# Designing a minibinder against a Chitinimonas amidase

A glutamate on an exposed strand marks this site on a nicotinamidase-related amidase from Chitinimonas. Hydrophobic side chains lie beside it, with further acidic residues around them. The binder is a helical protein of 77 residues.

Target sequence: MTWALVVVDGLQWQGVSAVGQAARVSERIQALVRGFSEAGERVFHVENALERADLSASPGKGQQVLRRYGTDAFAGSGLARQLREAGVHSIVLCGTGTDSAIDATAKRALANGFDLILASDAHLAFDRGALRAESIVEHYNSVLAELVTPGQVIEVLPTAELLAVLRDEPAMPAAVGW

Starting binder: RRRRRRREIKDELRRSLRDSSDEVREALDEFIRAIDDPGASYRKRFDTYRKLAKAVKHQRHALRLLRRLWRLLMAER

Predicted structure:
Amino acid sequence: MTWALVVVDGLQWQGVSAVGQAARVSERIQALVRGFSEAGERVFHVENALERADLSASPGKGQQVLRRYGTDAFAGSGLARQLREAGVHSIVLCGTGTDSAIDATAKRALANGFDLILASDAHLAFDRGALRAESIVEHYNSVLAELVTPGQVIEVLPTAELLAVLRDEPAMPAAVGW
Amino acid sequence: RRRRRRREIKDELRRSLRDSSDEVREALDEFIRAIDDPGASYRKRFDTYRKLAKAVKHQRHALRLLRRLWRLLMAER
Repeated sequence: MTWALVVVDGLQWQGVSAVGQAARVSERIQALVRGFSEAGERVFHVENALERADLSASPGKGQQVLRRYGTDAFAGSGLARQLREAGVHSIVLCGTGTDSAIDATAKRALANGFDLILASDAHLAFDRGALRAESIVEHYNSVLAELVTPGQVIEVLPTAELLAVLRDEPAMPAAVGW
Repeated sequence: RRRRRRREIKDELRRSLRDSSDEVREALDEFIRAIDDPGASYRKRFDTYRKLAKAVKHQRHALRLLRRLWRLLMAER
């Protein structure tokens, strides 16, 4: 399986003093970025063209920054072309906007012929009236796992599982013995 | 209890896919071999899981069984 990490609006949290849920999600996004980079896999940071004029940080080895011109990460960004040129067939998705950019990007990725893995604990929502961010995240994790497409598959998996896969860890601890 | 549940789901998955295409049966065999191999890595198990999930993506019952089995395997970490 050839895969890549797509981080939607994740750089805005870099170096920001976040608390609570935002801090936890930021830590998991950074762990995924490090994990994919250290494994030699591609990382695409996709930032909203209308909200970010400059990047204060350079991307690391094997990382790219793209700019989107719409709600989903593919909108005018060249992301689909970059993924195809890299031979990527599966996207791991994380970042900001569970019920906006993340939702739109997941559906667009499937429609563009990519399989999708949503990192279940590495996307961030904000309260919407009486709806709490945590409930929004949980709702979308459930709903997106049920998407049906003609040719593609979606999974919703926790960050810890993805990191274990990236590190190529033994499924049974060898040091425990038999 | 968890081992019994895992075995039951594995058996039901095999029955669900018994009459499937060669592609599906080959993907199933690779997956079962990987999860039964104590020397297999998470990456090896994951790659076979994803291959099988894609092969059965339109078989909702089989896909749900596969996902449930996978969750049980990951809970053993």

All structures and outcomes here are computed, not measured. Each round makes substitutions in the template, the best binder so far, and is judged against it. Substitutions are always in the binder, and target residues are labelled as such.

## Round 1: p.Leu63Arg and p.Met74Ala

Gain, loss or no change from p.Leu63Arg with p.Met74Ala?

Prediction: No change to speak of. In helix 4, Leu63 has no lasting target contact, whereas arginine reaches the backbone of target Ala145 with a hydrogen bond. Ala74 rests against target Glu161 as methionine does. The new bond brings no evident advantage, and the template stays.

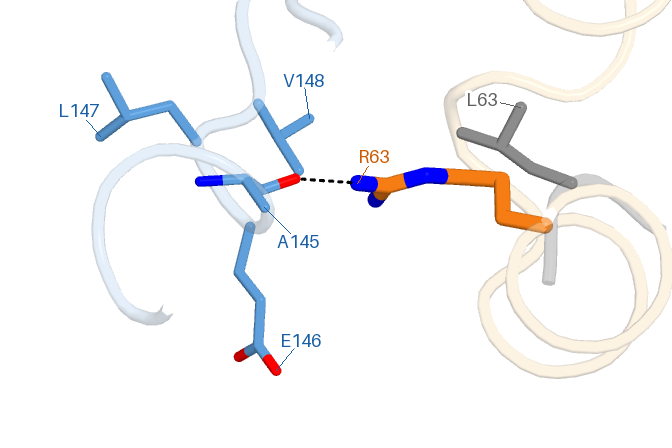
p.Leu63Arg near target Ala145, Glu146, Leu147 and Val148, with the old side chain gray, the new one orange and target residues blue. In every panel, a dashed line is a polar contact in that particular model; some don't hold up in repeat predictions, and the text doesn't count them.

## Round 2: p.Tyr49Ile and p.Arg77Glu

Does p.Tyr49Ile with p.Arg77Glu reduce binding?

Prediction: Yes, sharply. In the template, Tyr49 in helix 3 lies against target Glu155, the strand glutamate, and hydrogen-bonds to it. The terminal Arg77 forms a salt bridge with target Glu169. The variant has no reliable pose and is dropped. Branched isoleucine may fit poorly, or Glu77 may repel its acidic neighbor.

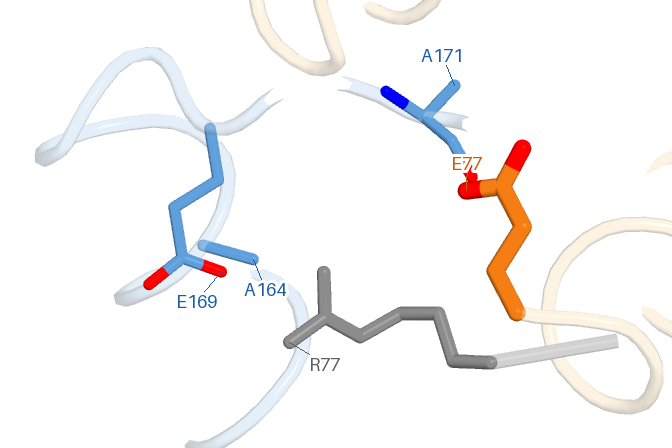
p.Arg77Glu overlaid on the template's pose, with target Ala164, Glu169 and Ala171.

## Round 3: p.Lys57Phe, p.Arg60Ile and p.Met74Asn

How do p.Lys57Phe, p.Arg60Ile and p.Met74Asn rate together?

Prediction: Neutral, most likely. Loop position 57 shifts its contact from target Gly151 to Pro150. In helix 4, Ile60 gives up arginine's salt bridge with target Glu146, while Asn74 still meets target Glu161. That bridge seems dispensable, although small rearrangements elsewhere may compensate. The template is unchanged.

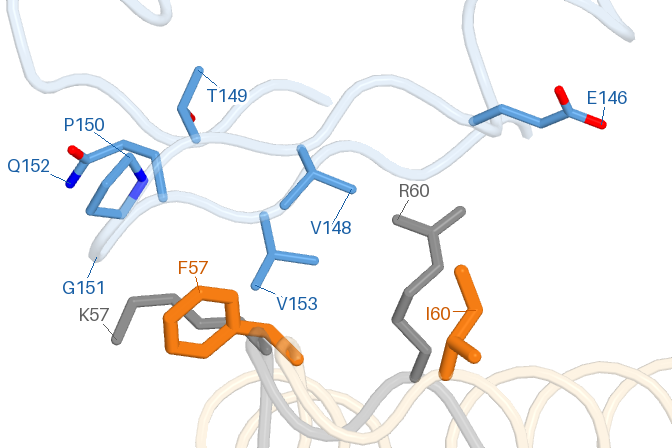
p.Lys57Phe and p.Arg60Ile with target Glu146 and the stretch from Val148 to Val153.

## Round 4: p.Ser41His, p.Arg43Leu and p.Phe46Trp

Is combining p.Ser41His, p.Arg43Leu and p.Phe46Trp neutral for binding?

Prediction: No, it is severely detrimental. The template's loop residue Ser41 hydrogen-bonds to target Asp168. In helix 3, Arg43 bonds to the backbone of target Met1, and Phe46 nestles among target Met1, Trp3, Ile117, Leu157 and Val165.

The variant cannot be placed with confidence and is discarded. Tryptophan may overfill that hydrophobic patch, and leucine lacks arginine's hydrogen-bonding groups, but the blame cannot be divided.

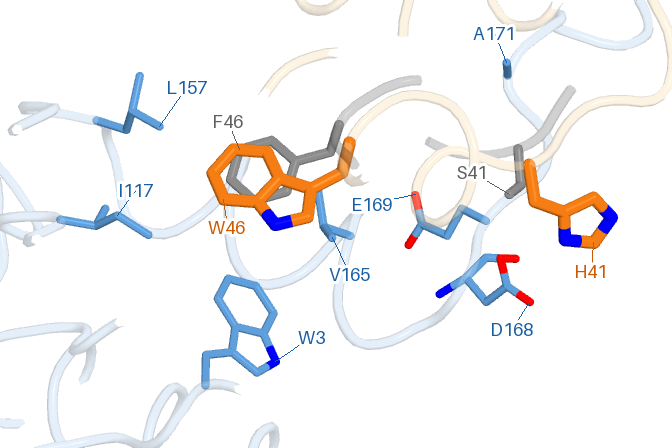
p.Phe46Trp and p.Ser41His with target Trp3, Ile117, Leu157, Val165 and Asp168.

## Round 5: p.Lys54His and p.Trp70Tyr

Is there any binding benefit from p.Lys54His with p.Trp70Tyr?

Prediction: No benefit, no harm. In helix 3, His54 replaces lysine's salt bridge to target Asp115 with a hydrogen bond and leans on target Val153. In helix 4, Trp70 hydrogen-bonds to target Glu161, which tyrosine only grazes. Arg50 picks up a bridge to target Asp115, perhaps offsetting the losses. Neither substitution is kept.

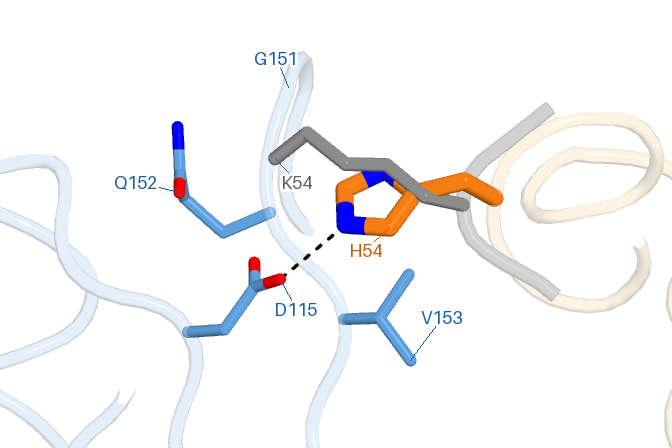
p.Lys54His with target Asp115, Gly151, Gln152 and Val153.

## Round 6: p.Tyr42Ala and p.Arg77Phe

What is the net effect of p.Tyr42Ala with p.Arg77Phe?

Prediction: Essentially none. Tyr42 in helix 3 spreads over target Ala164, Val165 and Glu169 to Ala171. Alanine retains only the backbone-to-backbone hydrogen bond with target Glu169, and Phe77 loses arginine's salt bridge to that residue. Neither the ring nor the bridge appears essential. The template stands.

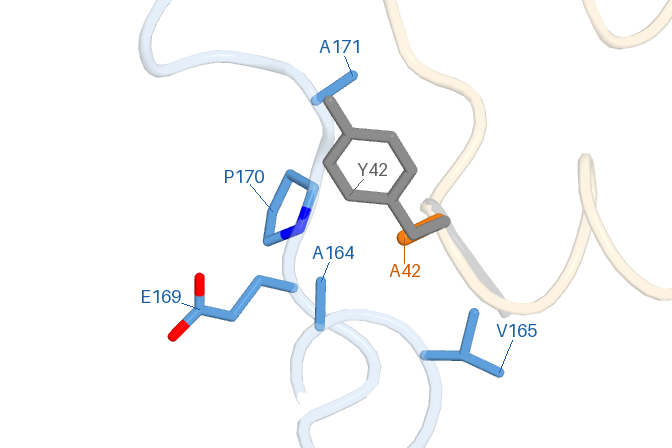
p.Tyr42Ala with target Ala164, Val165, Glu169, Pro170 and Ala171.

## Round 7: p.Ala40Leu, p.Arg60Lys and p.Arg67Leu

Gain, loss or no change from p.Ala40Leu, p.Arg60Lys and p.Arg67Leu?

Prediction: A large loss. In the template, loop residue Ala40 pairs its backbone with that of target Ala171, and Arg60 bridges to target Glu146. Arg67 in helix 4 bridges to target Glu155 and bonds to the backbones of target Ala145 and Ile154.

No dependable pose emerges, and the variant is dropped. Position 60 has already tolerated isoleucine, so suspicion falls on added bulk at 40 or lost polar contacts at 67.

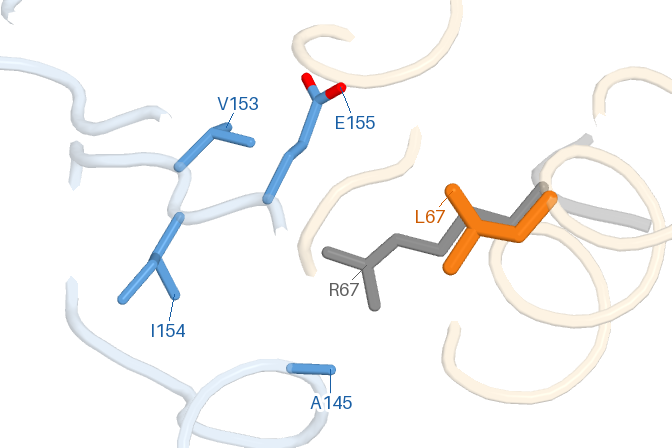
p.Arg67Leu with target Ala145, Val153, Ile154 and Glu155.

## Round 8: p.Tyr49Phe, p.Ala53Ser and p.Leu63Arg

Do p.Tyr49Phe, p.Ala53Ser and p.Leu63Arg together reduce binding?

Prediction: No, they increase it. Phe49 stays against target Glu155 without tyrosine's hydrogen bond. A turn along helix 3, Ser53 supplies such a bond where alanine hardly makes contact. Arg63 reaches the backbone of target Ile154, and Arg71 gains a salt bridge with target Glu161.

Serine may be a better-placed donor for the glutamate, though its effect is not isolated. All three substitutions enter the template.

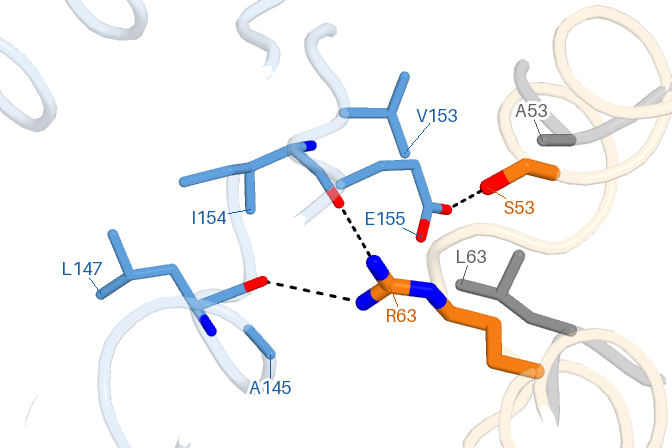
p.Leu63Arg and p.Ala53Ser with target Ala145, Leu147, Val153, Ile154 and Glu155.

## Round 9: p.Phe49Met and p.Arg67Leu

How does p.Phe49Met with p.Arg67Leu rate?

Prediction: Neutral, most likely. Met49 leaves target Glu155 and just brushes target Leu157. Leu67 gives up arginine's backbone bonds and its bridges to target Glu146 and Glu155. The same leucine appears in round 7, so either Arg63 now covers for it or that loss has another cause. The template is retained.

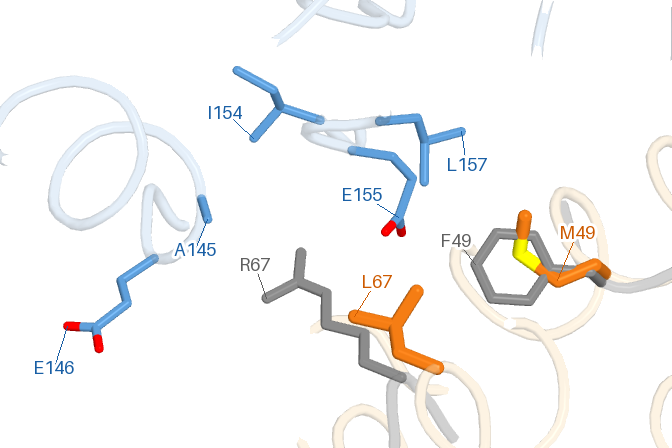
p.Arg67Leu and p.Phe49Met with target Ala145, Glu146, Ile154, Glu155 and Leu157.

## Round 10: p.Arg50Met and p.Met74Ala

Is p.Arg50Met with p.Met74Ala a neutral change?

Prediction: No, it is beneficial. Met50 in helix 3 keeps arginine's contacts with target Ile117 and Glu155 and adds target Met1. Ala74 still touches target Glu161. An uncharged, flexible chain plausibly suits the edge of the hydrophobic patch. The flat result with Ala74 in round 1 points toward Met50, without proving it. Both are carried forward.

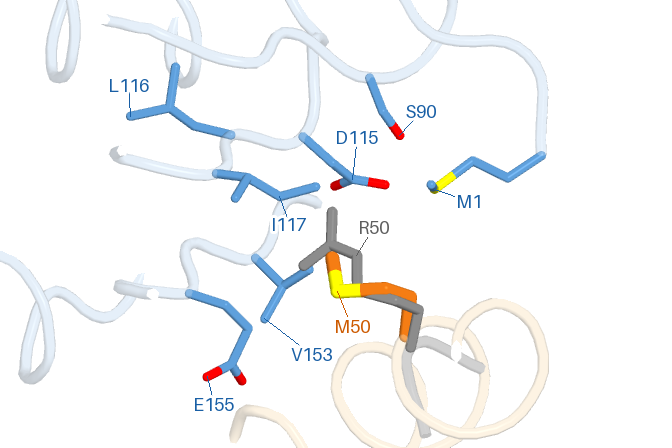
p.Arg50Met with target Met1, Asp115, Ile117, Val153 and Glu155.

## Round 11: p.Arg43Lys and p.Asp47Glu

Is there any binding benefit from p.Arg43Lys with p.Asp47Glu?

Prediction: No benefit, no harm. Lys43 remains against target Val165 and Asp168 but loses arginine's hydrogen bonds to target Met1 and Asp168. Position 47, also in helix 3, only skims target Met1 with either acid. A long, positive side chain may be enough at 43. The template stays.

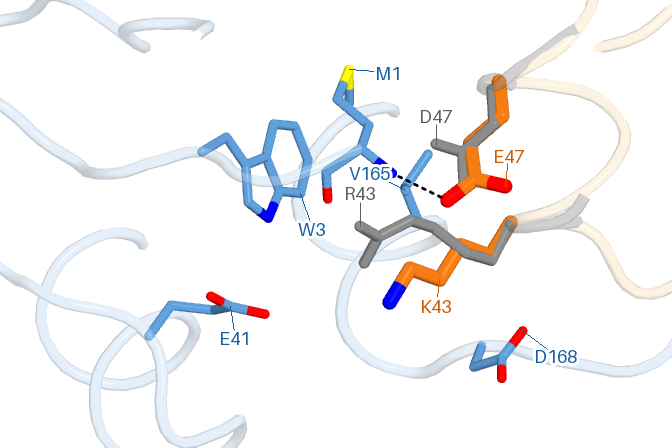
p.Arg43Lys and p.Asp47Glu with target Met1, Trp3, Glu41, Val165 and Asp168.

## Round 12: p.Tyr42Met and p.Lys57Gln

What is the net effect of p.Tyr42Met with p.Lys57Gln?

Prediction: A net gain in binding. Met42 keeps the backbone bond to target Glu169 and the contact with Ala171, while releasing Ala164 and Val165. Lys57 merely rests on target Gly151, but glutamine lies along target Val148 and Thr149 and bonds to the backbones of Thr149 and Gln152.

An amide both donates and accepts hydrogen bonds, which may suit this loop, even as His58 loses its hold on target Pro150. The credit cannot be split, and both substitutions join the template.

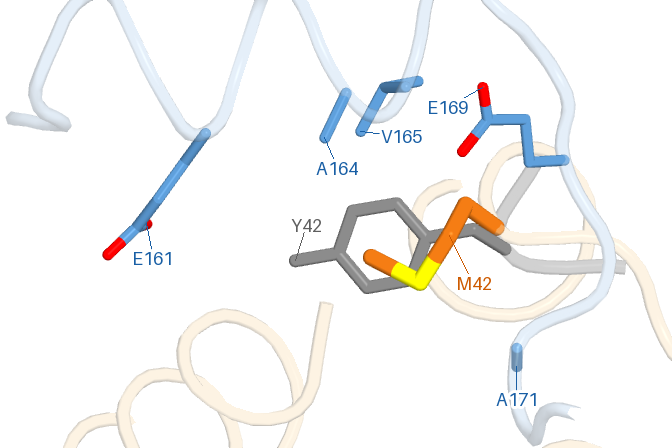
p.Tyr42Met with target Glu161, Ala164, Val165, Glu169 and Ala171.

## Round 13: p.Asp11Arg and p.Asp47Glu

Gain, loss or no change from p.Asp11Arg with p.Asp47Glu?

Prediction: No appreciable change. Position 11 in helix 1 makes no lasting target contact with either charge. Asp47 now hydrogen-bonds to the backbone of target Met1, and glutamate preserves this while adding some packing. Either acid seems to serve, and neither substitution is adopted.

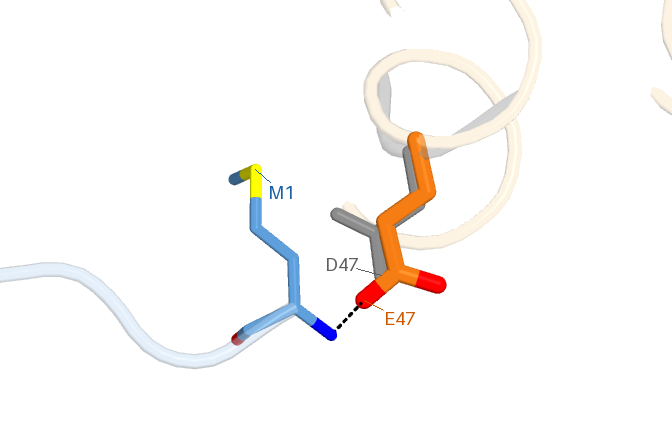
p.Asp47Glu beside target Met1.

## Round 14: p.Arg3Val and p.Arg67Trp

Does p.Arg3Val with p.Arg67Trp reduce binding?

Prediction: Yes, it reduces it. Binder position 3 in helix 1 stays clear of the interface. Trp67 trades arginine's contacts with target Ala145 and Glu155 for a bond to the backbone of target Val156. Since leucine is tolerated in round 9, the rigid bulk of tryptophan may matter more than the missing charge. The variant is set aside.

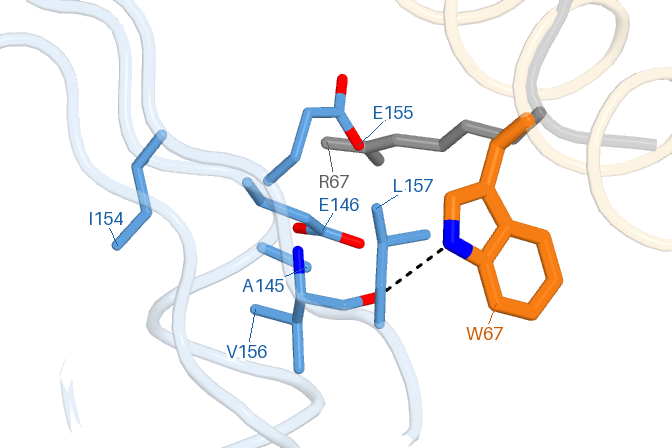
p.Arg67Trp with target Ala145, Glu146 and Ile154 to Leu157.

## Round 15: p.Met42Tyr and p.Phe49Asn

How does p.Met42Tyr with p.Phe49Asn rate?

Prediction: Harmful, most likely. Tyr42 regains target Ala164 and Val165 but lacks methionine's backbone bond to Glu169 and contact with Ala171. Asn49 loses phenylalanine's contact with target Glu155, and Ser53 also stops packing there. A short, polar side chain may cover the strand poorly, though the tyrosine could contribute too. The template holds.

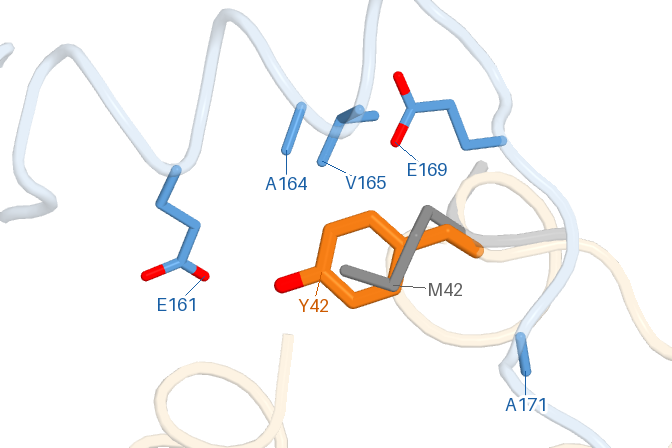
p.Met42Tyr with target Glu161, Ala164, Val165, Glu169 and Ala171.

## Round 16: p.Pro38Ala, p.Lys54Arg and p.Gln57Leu

Is combining p.Pro38Ala, p.Lys54Arg and p.Gln57Leu neutral for binding?

Prediction: No, it is detrimental. Loop position 38 loses a faint contact with target Ala171. Arg54 keeps the bridge to target Asp115 but not lysine's packing along target Gly151 to Val153. Leu57 occupies that stretch instead, without glutamine's backbone bonds. Their loss is a plausible cause, although replacing proline may also loosen the binder's loop. None is kept.

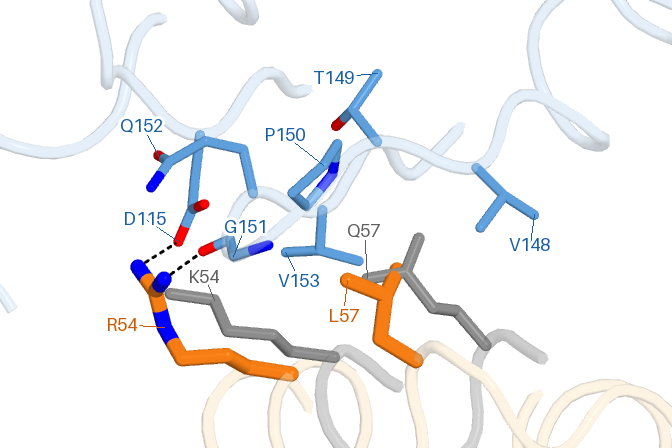
p.Gln57Leu and p.Lys54Arg with target Asp115 and Val148 to Val153.

## The resulting design

The best design is the template from round 12, carrying p.Tyr42Met, p.Tyr49Phe, p.Arg50Met, p.Ala53Ser, p.Lys57Gln, p.Leu63Arg and p.Met74Ala. It is predicted to bind far better than the starting binder, with a confidently modelled interface.

Final binder: RRRRRRREIKDELRRSLRDSSDEVREALDEFIRAIDDPGASMRKRFDTFMKLSKAVQHQRHARRLLRRLWRLLAAER

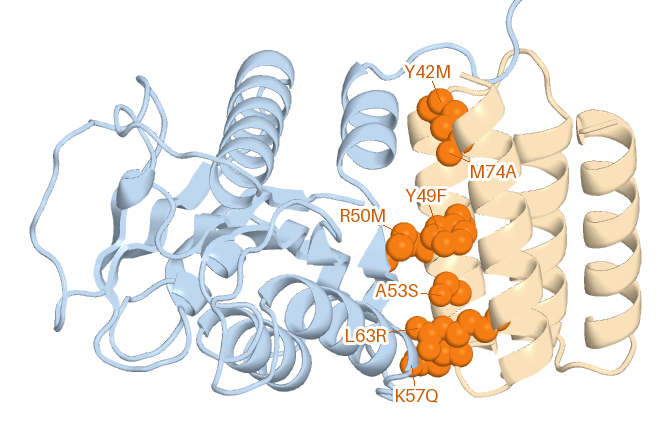
The whole final complex, with the target pale blue, the binder pale orange and side chains that differ from the start as orange spheres.

## What this target wants from a binder

The predictions favor a hydrophobic center on helix 3, with Phe46 against target Met1, Trp3, Ile117, Leu157 and Val165, and Met50 alongside. Around target Glu155, they favor a sizeable nonpolar side chain at 49, a small hydrogen-bond donor at 53, and arginines at 63 and 67, which also reach the target's backbone.

At one edge, the favored design uses Lys54 to pair with target Asp115 and Gln57 to bond with the target's loop backbone. At the other, Ala40, Ser41, Met42 and a positive residue at 43 hold the target's stretch from Asp168 to Ala171. Positions 60 and 74 appear permissive.

The predictions disfavor variants with tryptophan at 46 or 67, isoleucine or asparagine at 49, histidine at 41, leucine at 40, 43 or 57, or glutamate at 77. Each appears only alongside other substitutions, so these are suspects to avoid, not established causes.